Side-chain substitutions in a nanobody against an EAL domain-containing protein

The target is an EAL domain-containing protein from Pseudomonadota, and the sequence may cover just one domain of it. The site is a largely helical surface where aromatic and small hydrophobic side chains mix with charged ones.

Target sequence: MSMAFQPIVDNAKHQIYAYEALVRGPKEEPAGFILNQINDRNRYFFDQAARVTAIRLAAELGLSSSDCQTMLSINFMPNAIYNPKTCIRATIEAAKLYHFDLNRLIFEVAEAEKIVDRNHLMNIIDVYRYHGFTIAL

Starting nanobody: QVQLVESGGGLVQAGGSLRLSCAASGSTDNIFMMGWYRQAPGKQRELVAAILFNGDTLYADSVKGRFTLSRDNAKNTVYLQMNSLKPEDTAVYYCNVMSFDDYWGQGTQVTVSS

Modelled complex:
């Protein structure tokens, strides 16, 4: 799995606000190549692997630098998350490994996800925000 | 659905070495991370070392250069080689496997005498 990074521009400030991490195949195949392989058995692993890969590759491109204020936006699947405290611990460890400031991470609900349990989503948001992450709906 | 078998703890003199082993069995698909945490009496459980699905390894600052984590993917087993042991390393060491759920071993005592 690989990532493409798409800039998100703040039009008022005429500046790049964030980069969105978009999943690609290992040879930069389109997202459909990876998404067609996702099923109920591997959905959680894919969600976690996508987060780690996005953080690692963003760091390799220099986005982890302390001089950088640009955010990293990562799409995630709330319906794949059974225990948000367990999930967030893996994300925190990955950010430490690649020296990425937690306050510069935005987690965005993947467009294809239909939220079936709003109380579960709110719990995820609370846990993530407590640890310094931003959630975009 | 994941069962963990830990081994390798015990009593050792300061400066000595121990090797911890943790084998995961059962539903081992989707293992995201494997590693070791430790807890000394009266302290919070802390990460010692972890290996991610991509092979990248994270160490606590207090063990860097002394401890080495390795993984045998064919056996779903992680090994923690602990060298230059100090009395401060005395703790219960817990194997951790993250997949769908968060799985913990029963813990193995490591005691380092001065």
């Amino acid at each position: 799995m690989s990532m493409a990074f798409q800039p998100i521009v703040d039009n008022a400030k005429h500046q790049i606000y964030a980069y969105e991490a978009l999943v690609r195949g290992p040879k930069e195949e389109p997202a459909g190549f990876i998404l067609n392989q996702i099923n109920d058995r591997n959905r959680y692993f894919f969600d976690q692997a996508a987060r780690v890969t996005a953080i690692r590759l963003a760091a390799e491109l220099g986005l982890s630098s302390s001089d950088c204020q640009t955010m990293l936006s990562i799409n995630f699947m709330p319906n794949a998350i059974y225990n948000p405290k367990t999930c967030i611990r893996a994300t925190i460890e990955a950010a430490k490994l690649y020296h990425f400031d937690l306050n510069r991470l935005i987690f965005e609900v993947a467009e294809a996800e239909k939220i079936v349990d709003r109380n579960h989503l709110m719990n995820i948001i609370d846990v993530y925000r407590y640890h310094g992450f931003t959630i975009a709906l | 659905q994941v069962q963990l078998v830990e081994s390798g703890g015990g009593l050792v003199q300061a400066g000595g070495s121990l090797r911890l082993s943790c084998a995961a069995s059962g539903s081992t698909d989707n293992i995201f991370m494997m590693g070791w945490y430790r807890q000394a009496p009266g302290k919070q459980r802390e990460l010692v070392a972890a290996i991610l699905f991509n092979g990248d390894t994270l160490y606590a600052d207090s063990v860097k250069g002394r401890f080495t984590l390795s993984r045998d993917n064919a056996k779903n087993t992680v090994y923690l080689q602990m060298n230059s042991l100090k009395p401060e390393d005395t703790a219960v060491y817990y194997c951790n496997v993250m997949s769908f759920d968060d799985y913990w071993g029963q813990g193995t005592q490591v005691t380092v005498s001065s």

All structures and effects on binding here are a prediction model's estimates, and none is measured. Numbering is sequential along each chain and follows no antibody scheme.

The starting design is the first lead. Its Phe32 in CDR1 and Phe53 in CDR2 rest against target Phe45 and Val52, while its Tyr37, Asn96, Met98 and Asp102 gather around target Arg89.

1. Asp29Gln/Phe32Tyr/Thr57Val/Asp102Tyr is predicted to weaken binding greatly. In the lead, Asp29 and Asp102 form salt bridges with target Arg41 and Arg89, and Phe32 sits among mostly nonpolar groups. Removing those charges or burying a hydroxyl could be costly, but the variant cannot be placed reliably, so the cause stays open.

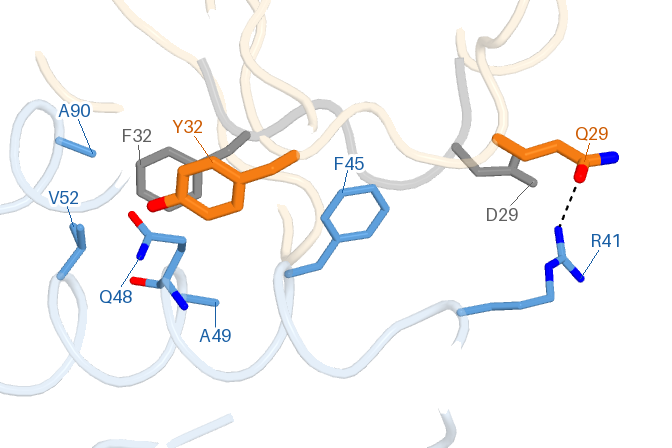
Phe32Tyr and Asp29Gln near target Arg41, Phe45 and Gln48, with old side chains gray, new ones orange and target residues blue. Only one of the repeated predictions is pictured each time, with dashes for its possible hydrogen bonds; the text follows the consensus of the predictions, so the two can differ.

2. Phe53Tyr/Asn54Leu/Thr57Leu leaves computed binding about level, and the lead stands. Binder Tyr53 keeps target Phe45 but loses Ala49 and Val52, while Leu54 gives up the hydrogen bond to target Tyr98 and finds no stable partner. The nanobody shifts, bringing its Leu52 onto target Val52 and its Leu58 onto target Tyr98, which may offset the losses.

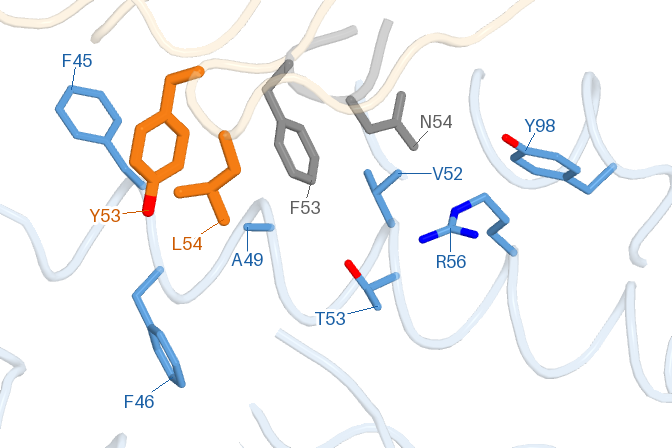
Phe53Tyr and Asn54Leu with target Phe45, Ala49, Val52 and Tyr98.

3. Leu52Tyr/Asn54Trp/Asp56Val/Asp102His ranks far lower. It replaces the CDR2 side chains that hydrogen-bond to target Tyr98 and the acid paired with target Arg89. Those losses and the added bulk are plausible causes, though there is no dependable pose to check them against.

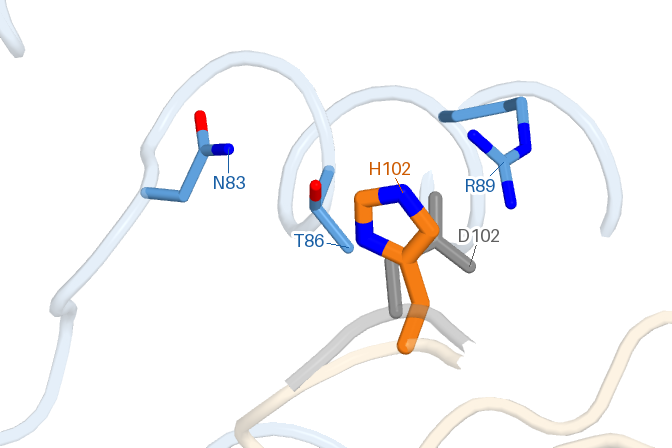
Asp102His laid onto the earlier design's pose, beside target Asn83, Thr86 and Arg89.

4. With Leu52Phe/Leu58Phe/Phe100Ile, predicted affinity falls. The lead's Leu58 lies against target Glu93 and Leu97, and its Phe100 against target Tyr44 and Tyr82. The new rings may crowd CDR2, but the variant's placement is too uncertain to tell.

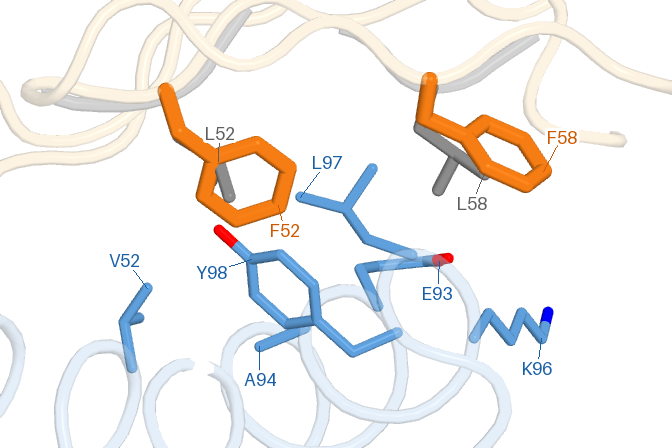
Leu52Phe and Leu58Phe with target Val52, Glu93, Leu97 and Tyr98.

5. Asn30His/Phe32Trp/Asn96Trp/Met98Glu sends computed binding sharply down. In the lead, Asn96 hydrogen-bonds to target Arg89, and Met98 covers target Arg89 and Ala90. Large indoles and a partly buried charge may fit badly here, although again no trustworthy complex emerges.

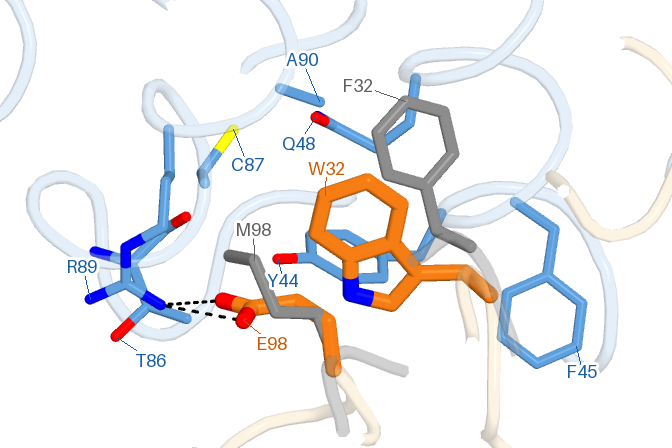
Phe32Trp and Met98Glu with target Phe45, Gln48, Arg89 and Ala90.

6. Met33Trp/Phe100Glu/Asp102Glu ranks higher and becomes the current lead. Binder Met33 has no consistent partner, whereas Trp33 reaches target Ala90 and Glu93. Glu100 stays against target Tyr82 and adds a backbone hydrogen bond to target Thr86. The longer Glu102 keeps the salt bridge to target Arg89 and also lies along that residue. Any of these could contribute to the gain.

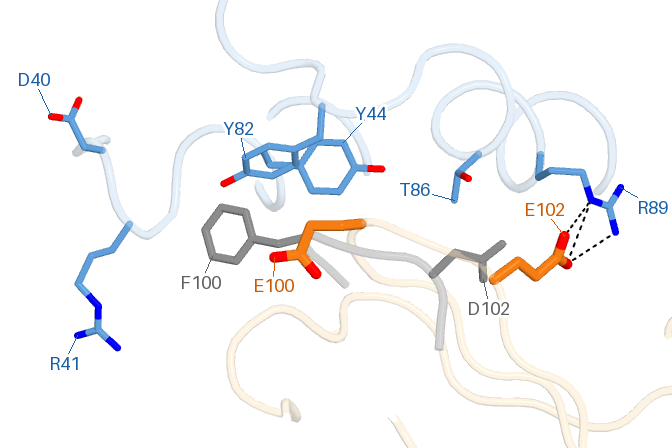
Phe100Glu and Asp102Glu with target Tyr44, Tyr82, Thr86 and Arg89.

7. Asn54Leu alone is predicted to strengthen binding greatly and is carried forward. The asparagine only grazes target Ala49, while leucine settles against target Phe45 and Phe46, probably shielding their rings from water. The same substitution finds no partner in variant 2, so its value seems to depend on the neighbouring residues and the pose.

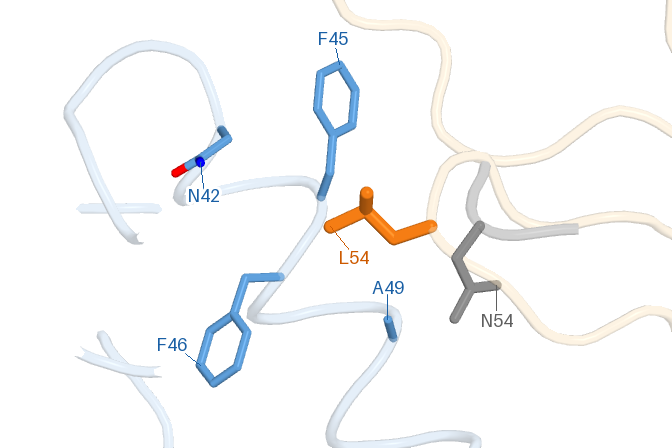
Asn54Leu with target Asn42, Phe45, Phe46 and Ala49.

8. Predicted affinity falls steeply with Leu52Phe/Asp56Ile/Glu102Asp. In the current lead, Asp56 forms a salt bridge with target Arg56, which Ile56 hardly reaches. The shorter Asp102 keeps its bridge to target Arg89 but loses the packing there. Binder Phe52 adds contact with target Ala90 as binder Phe32 loses it. The cost cannot be assigned to one substitution.

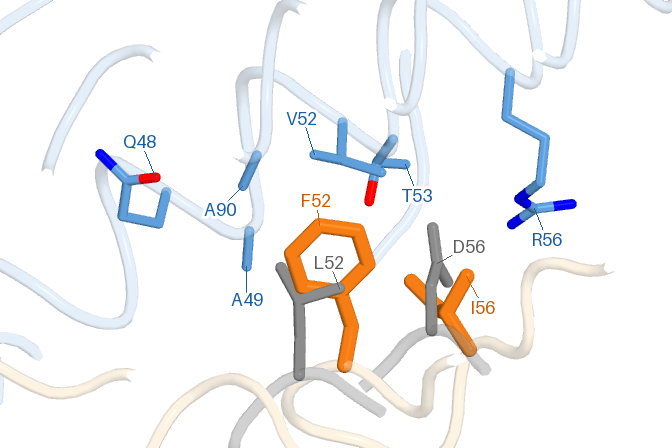
Leu52Phe and Asp56Ile with target Val52, Thr53, Arg56 and Ala90.

9. Asn30Trp ranks lower. Binder Asn30 touches and hydrogen-bonds to target Tyr82, whereas tryptophan leans on target Arg41. The hydrogen bond from binder Tyr37 to target Arg89 also goes, as does the bridge from binder Asp56 to target Arg56. The new contacts apparently fail to repay these polar losses.

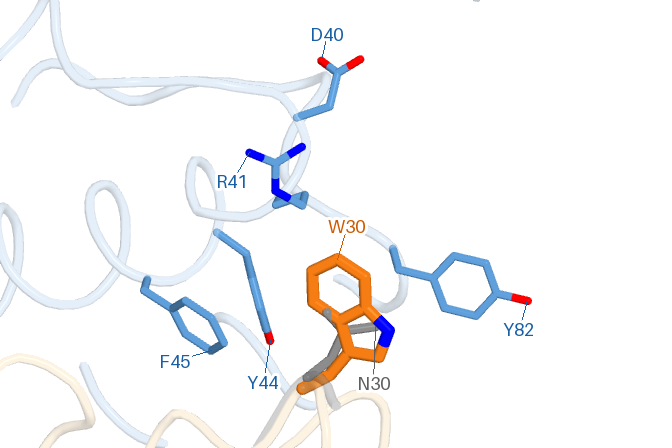
Asn30Trp with target Arg41, Tyr44 and Tyr82.

10. Computed binding goes far down for Asn30Trp/Phe32Leu/Trp33Met/Asp101Leu. Returning to Met33 gives up the indole's packing against target Ala90 and Glu93, Leu32 loses target Ala90, and Leu101 drops the hydrogen bond to target Asn83. The nanobody also moves, taking its Leu54 off target Phe45, so the damage is probably spread across the loops.

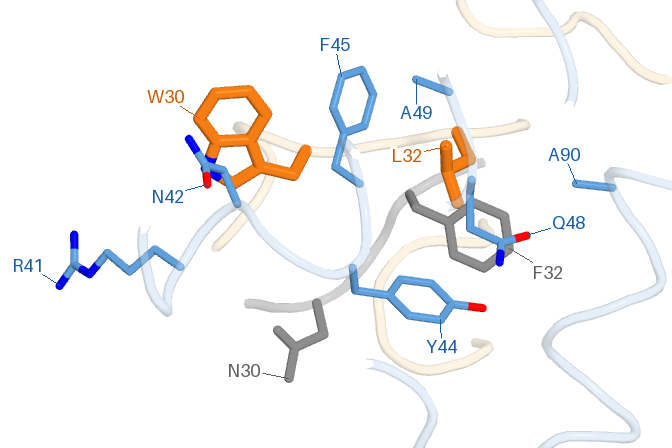
Phe32Leu and Asn30Trp with target Asn42, Tyr44, Phe45 and Gln48.

11. Leu52Ile/Phe53Tyr/Asp101Asn is predicted to weaken binding. Ile52 adds target Ala49 and Tyr53 keeps target Phe45, but Asn101 no longer hydrogen-bonds to target Asn83. Binder Asn30 also leaves target Tyr82, and binder Leu54 leaves target Phe45. Even conservative substitutions can apparently unsettle their neighbours.

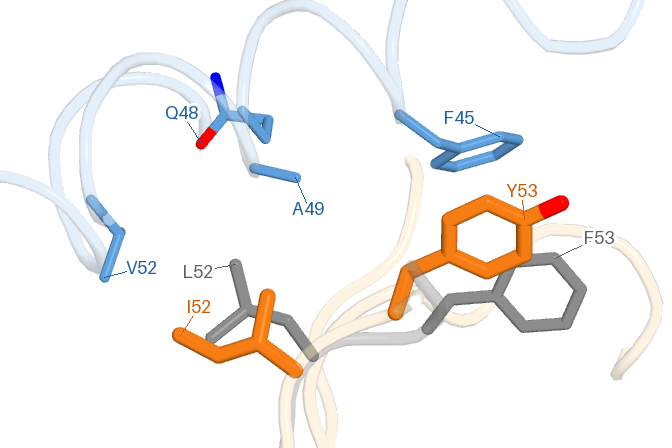
Leu52Ile and Phe53Tyr with target Phe45, Ala49 and Val52.

12. Predicted affinity rises with Asp56Val/Leu58Ile/Met98Leu/Ser99Ala, making this the current lead. Val56 trades the salt bridge to target Arg56 for nonpolar contact with target Met1 and Ala49. Ile58 retains target Val52, Ala94 and Leu97 and extends to Arg56 and Tyr98. Binder Leu98 adds target Ala90, and the backbone hydrogen bond from position 99 moves from target Tyr44 to Thr86. Better hydrophobic fit across the set is a reasonable reading, and the bridge lost in variant 8 looks dispensable in this setting.

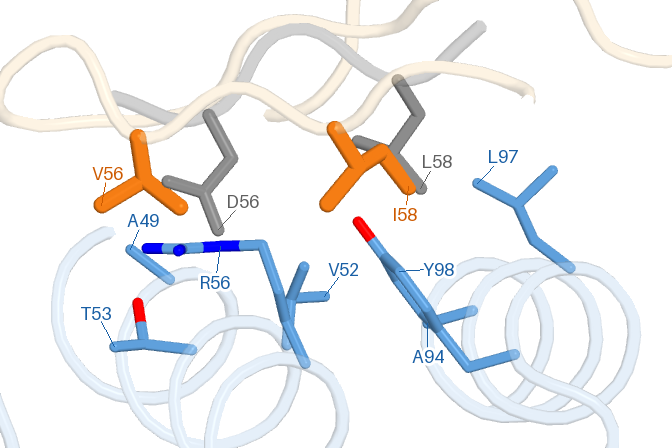
Leu58Ile and Asp56Val with target Ala49, Val52, Arg56, Leu97 and Tyr98.

13. Leu52Glu/Phe53Thr/Tyr59Leu ranks much lower. Binder Leu52 nestles against target Gln48, Ala49 and Val52, while glutamate makes almost no contact, perhaps because burying its charge is expensive. Thr53 keeps target Phe45 and picks up Ala49 but loses Asn42 and Phe46. Binder Leu54 also comes away from target Ile34 and Phe46.

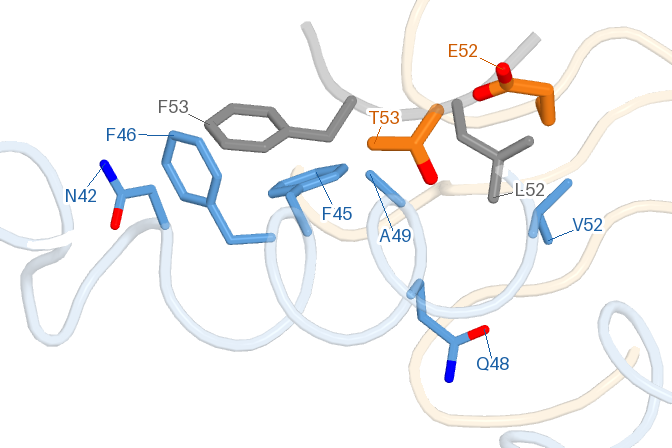
Phe53Thr and Leu52Glu with target Asn42, Phe45, Phe46 and Val52.

14. Phe32Arg/Phe53Arg/Leu54Trp/Tyr59Ser brings computed binding down. Arg32 hydrogen-bonds to target Tyr44, Gln48 and the Thr86 backbone, and Trp54 spreads widely and bonds to target Gln37, so contacts alone explain the result poorly. Arg53 does lose target Asn42 and Phe46, and binder Asp101 loses its bridge to target Lys85. Stripping water from the arginines may add a further cost.

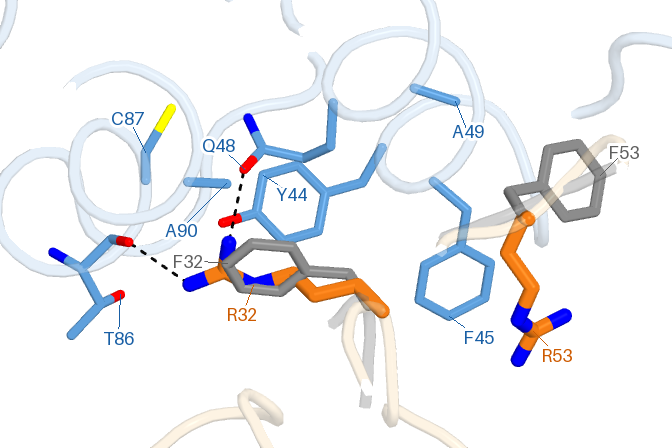
Phe32Arg and Phe53Arg with target Tyr44, Phe45, Gln48 and Thr86.

15. Asp29Glu leaves predicted affinity essentially unchanged and is not kept. Either acid merely brushes target Phe45, so the extra methylene presumably has little to act on.

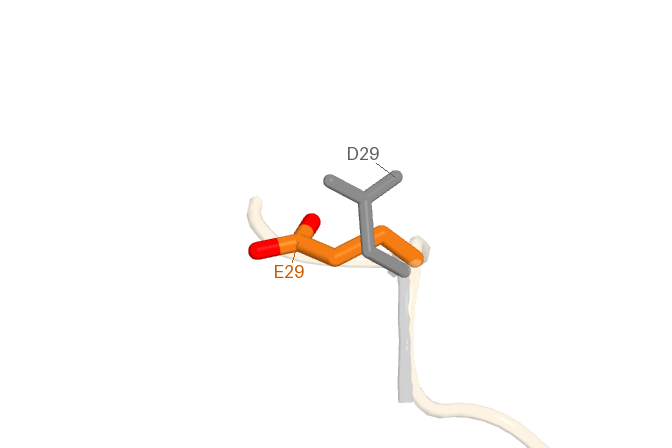
Asp29Glu, with no target residue close enough to be drawn.

16. Asp29Ile/Phe32Ser/Leu52Val/Tyr59Leu is predicted to weaken binding severely. Ser32 retains only target Phe45, binder Val52 retains only target Ala49, and binder Leu54 loses target Ile34 and Phe46. Positions 29 and 59 stay marginal, which suggests, without isolating it, that the smaller side chains at 32 and 52 leave the interface underfilled.

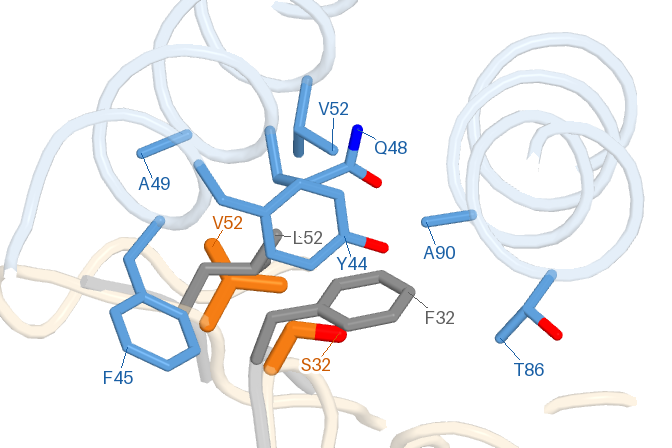
Phe32Ser and Leu52Val with target Tyr44, Phe45, Gln48, Ala49 and Val52.

The best design overall is variant 12, which carries Met33Trp/Asn54Leu/Asp56Val/Leu58Ile/Met98Leu/Ser99Ala/Phe100Glu/Asp102Glu. It ranks far higher than the start, and its interface is predicted with confidence.

Final nanobody: QVQLVESGGGLVQAGGSLRLSCAASGSTDNIFWMGWYRQAPGKQRELVAAILFLGVTIYADSVKGRFTLSRDNAKNTVYLQMNSLKPEDTAVYYCNVLAEDEYWGQGTQVTVSS

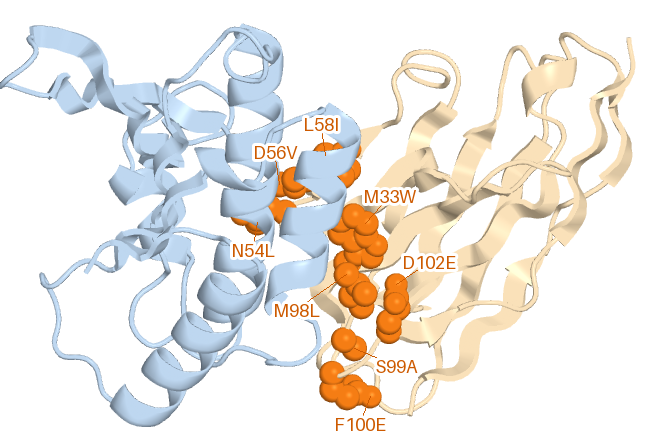
The whole final complex, with the target pale blue, the binder pale orange and side chains that differ from the start as orange spheres.

For this target, the predictions favor a broad hydrophobic face. Binder Phe32 covers target Tyr44 and Phe45, Phe53 covers target Phe45 and Phe46, and Trp33 reaches target Ala90 and Glu93. Aliphatic side chains fill in around them: Leu52 and Val56 by target Ala49, Leu54 on target Ile34 and Phe46, Ile58 against target Val52 and Leu97, and Leu98 on target Arg89 and Ala90. Of the retained substitutions, only Asn54Leu shows its predicted benefit in isolation.

Around that face, the favored design pairs opposite charges: binder Glu102 with target Arg89, Asp101 with target Lys85, and framework Lys64 with target Glu60. Its Tyr37 hydrogen-bonds to target Glu93, and its Ala99 backbone to target Thr86.

The predictions disfavor tryptophan at binder position 30. They also disfavor combinations that put charged or smaller residues at 32, 52 or 53, place an aromatic ring at 52, or remove the acid at 101 or 102, though those lessons rest on substitutions made together.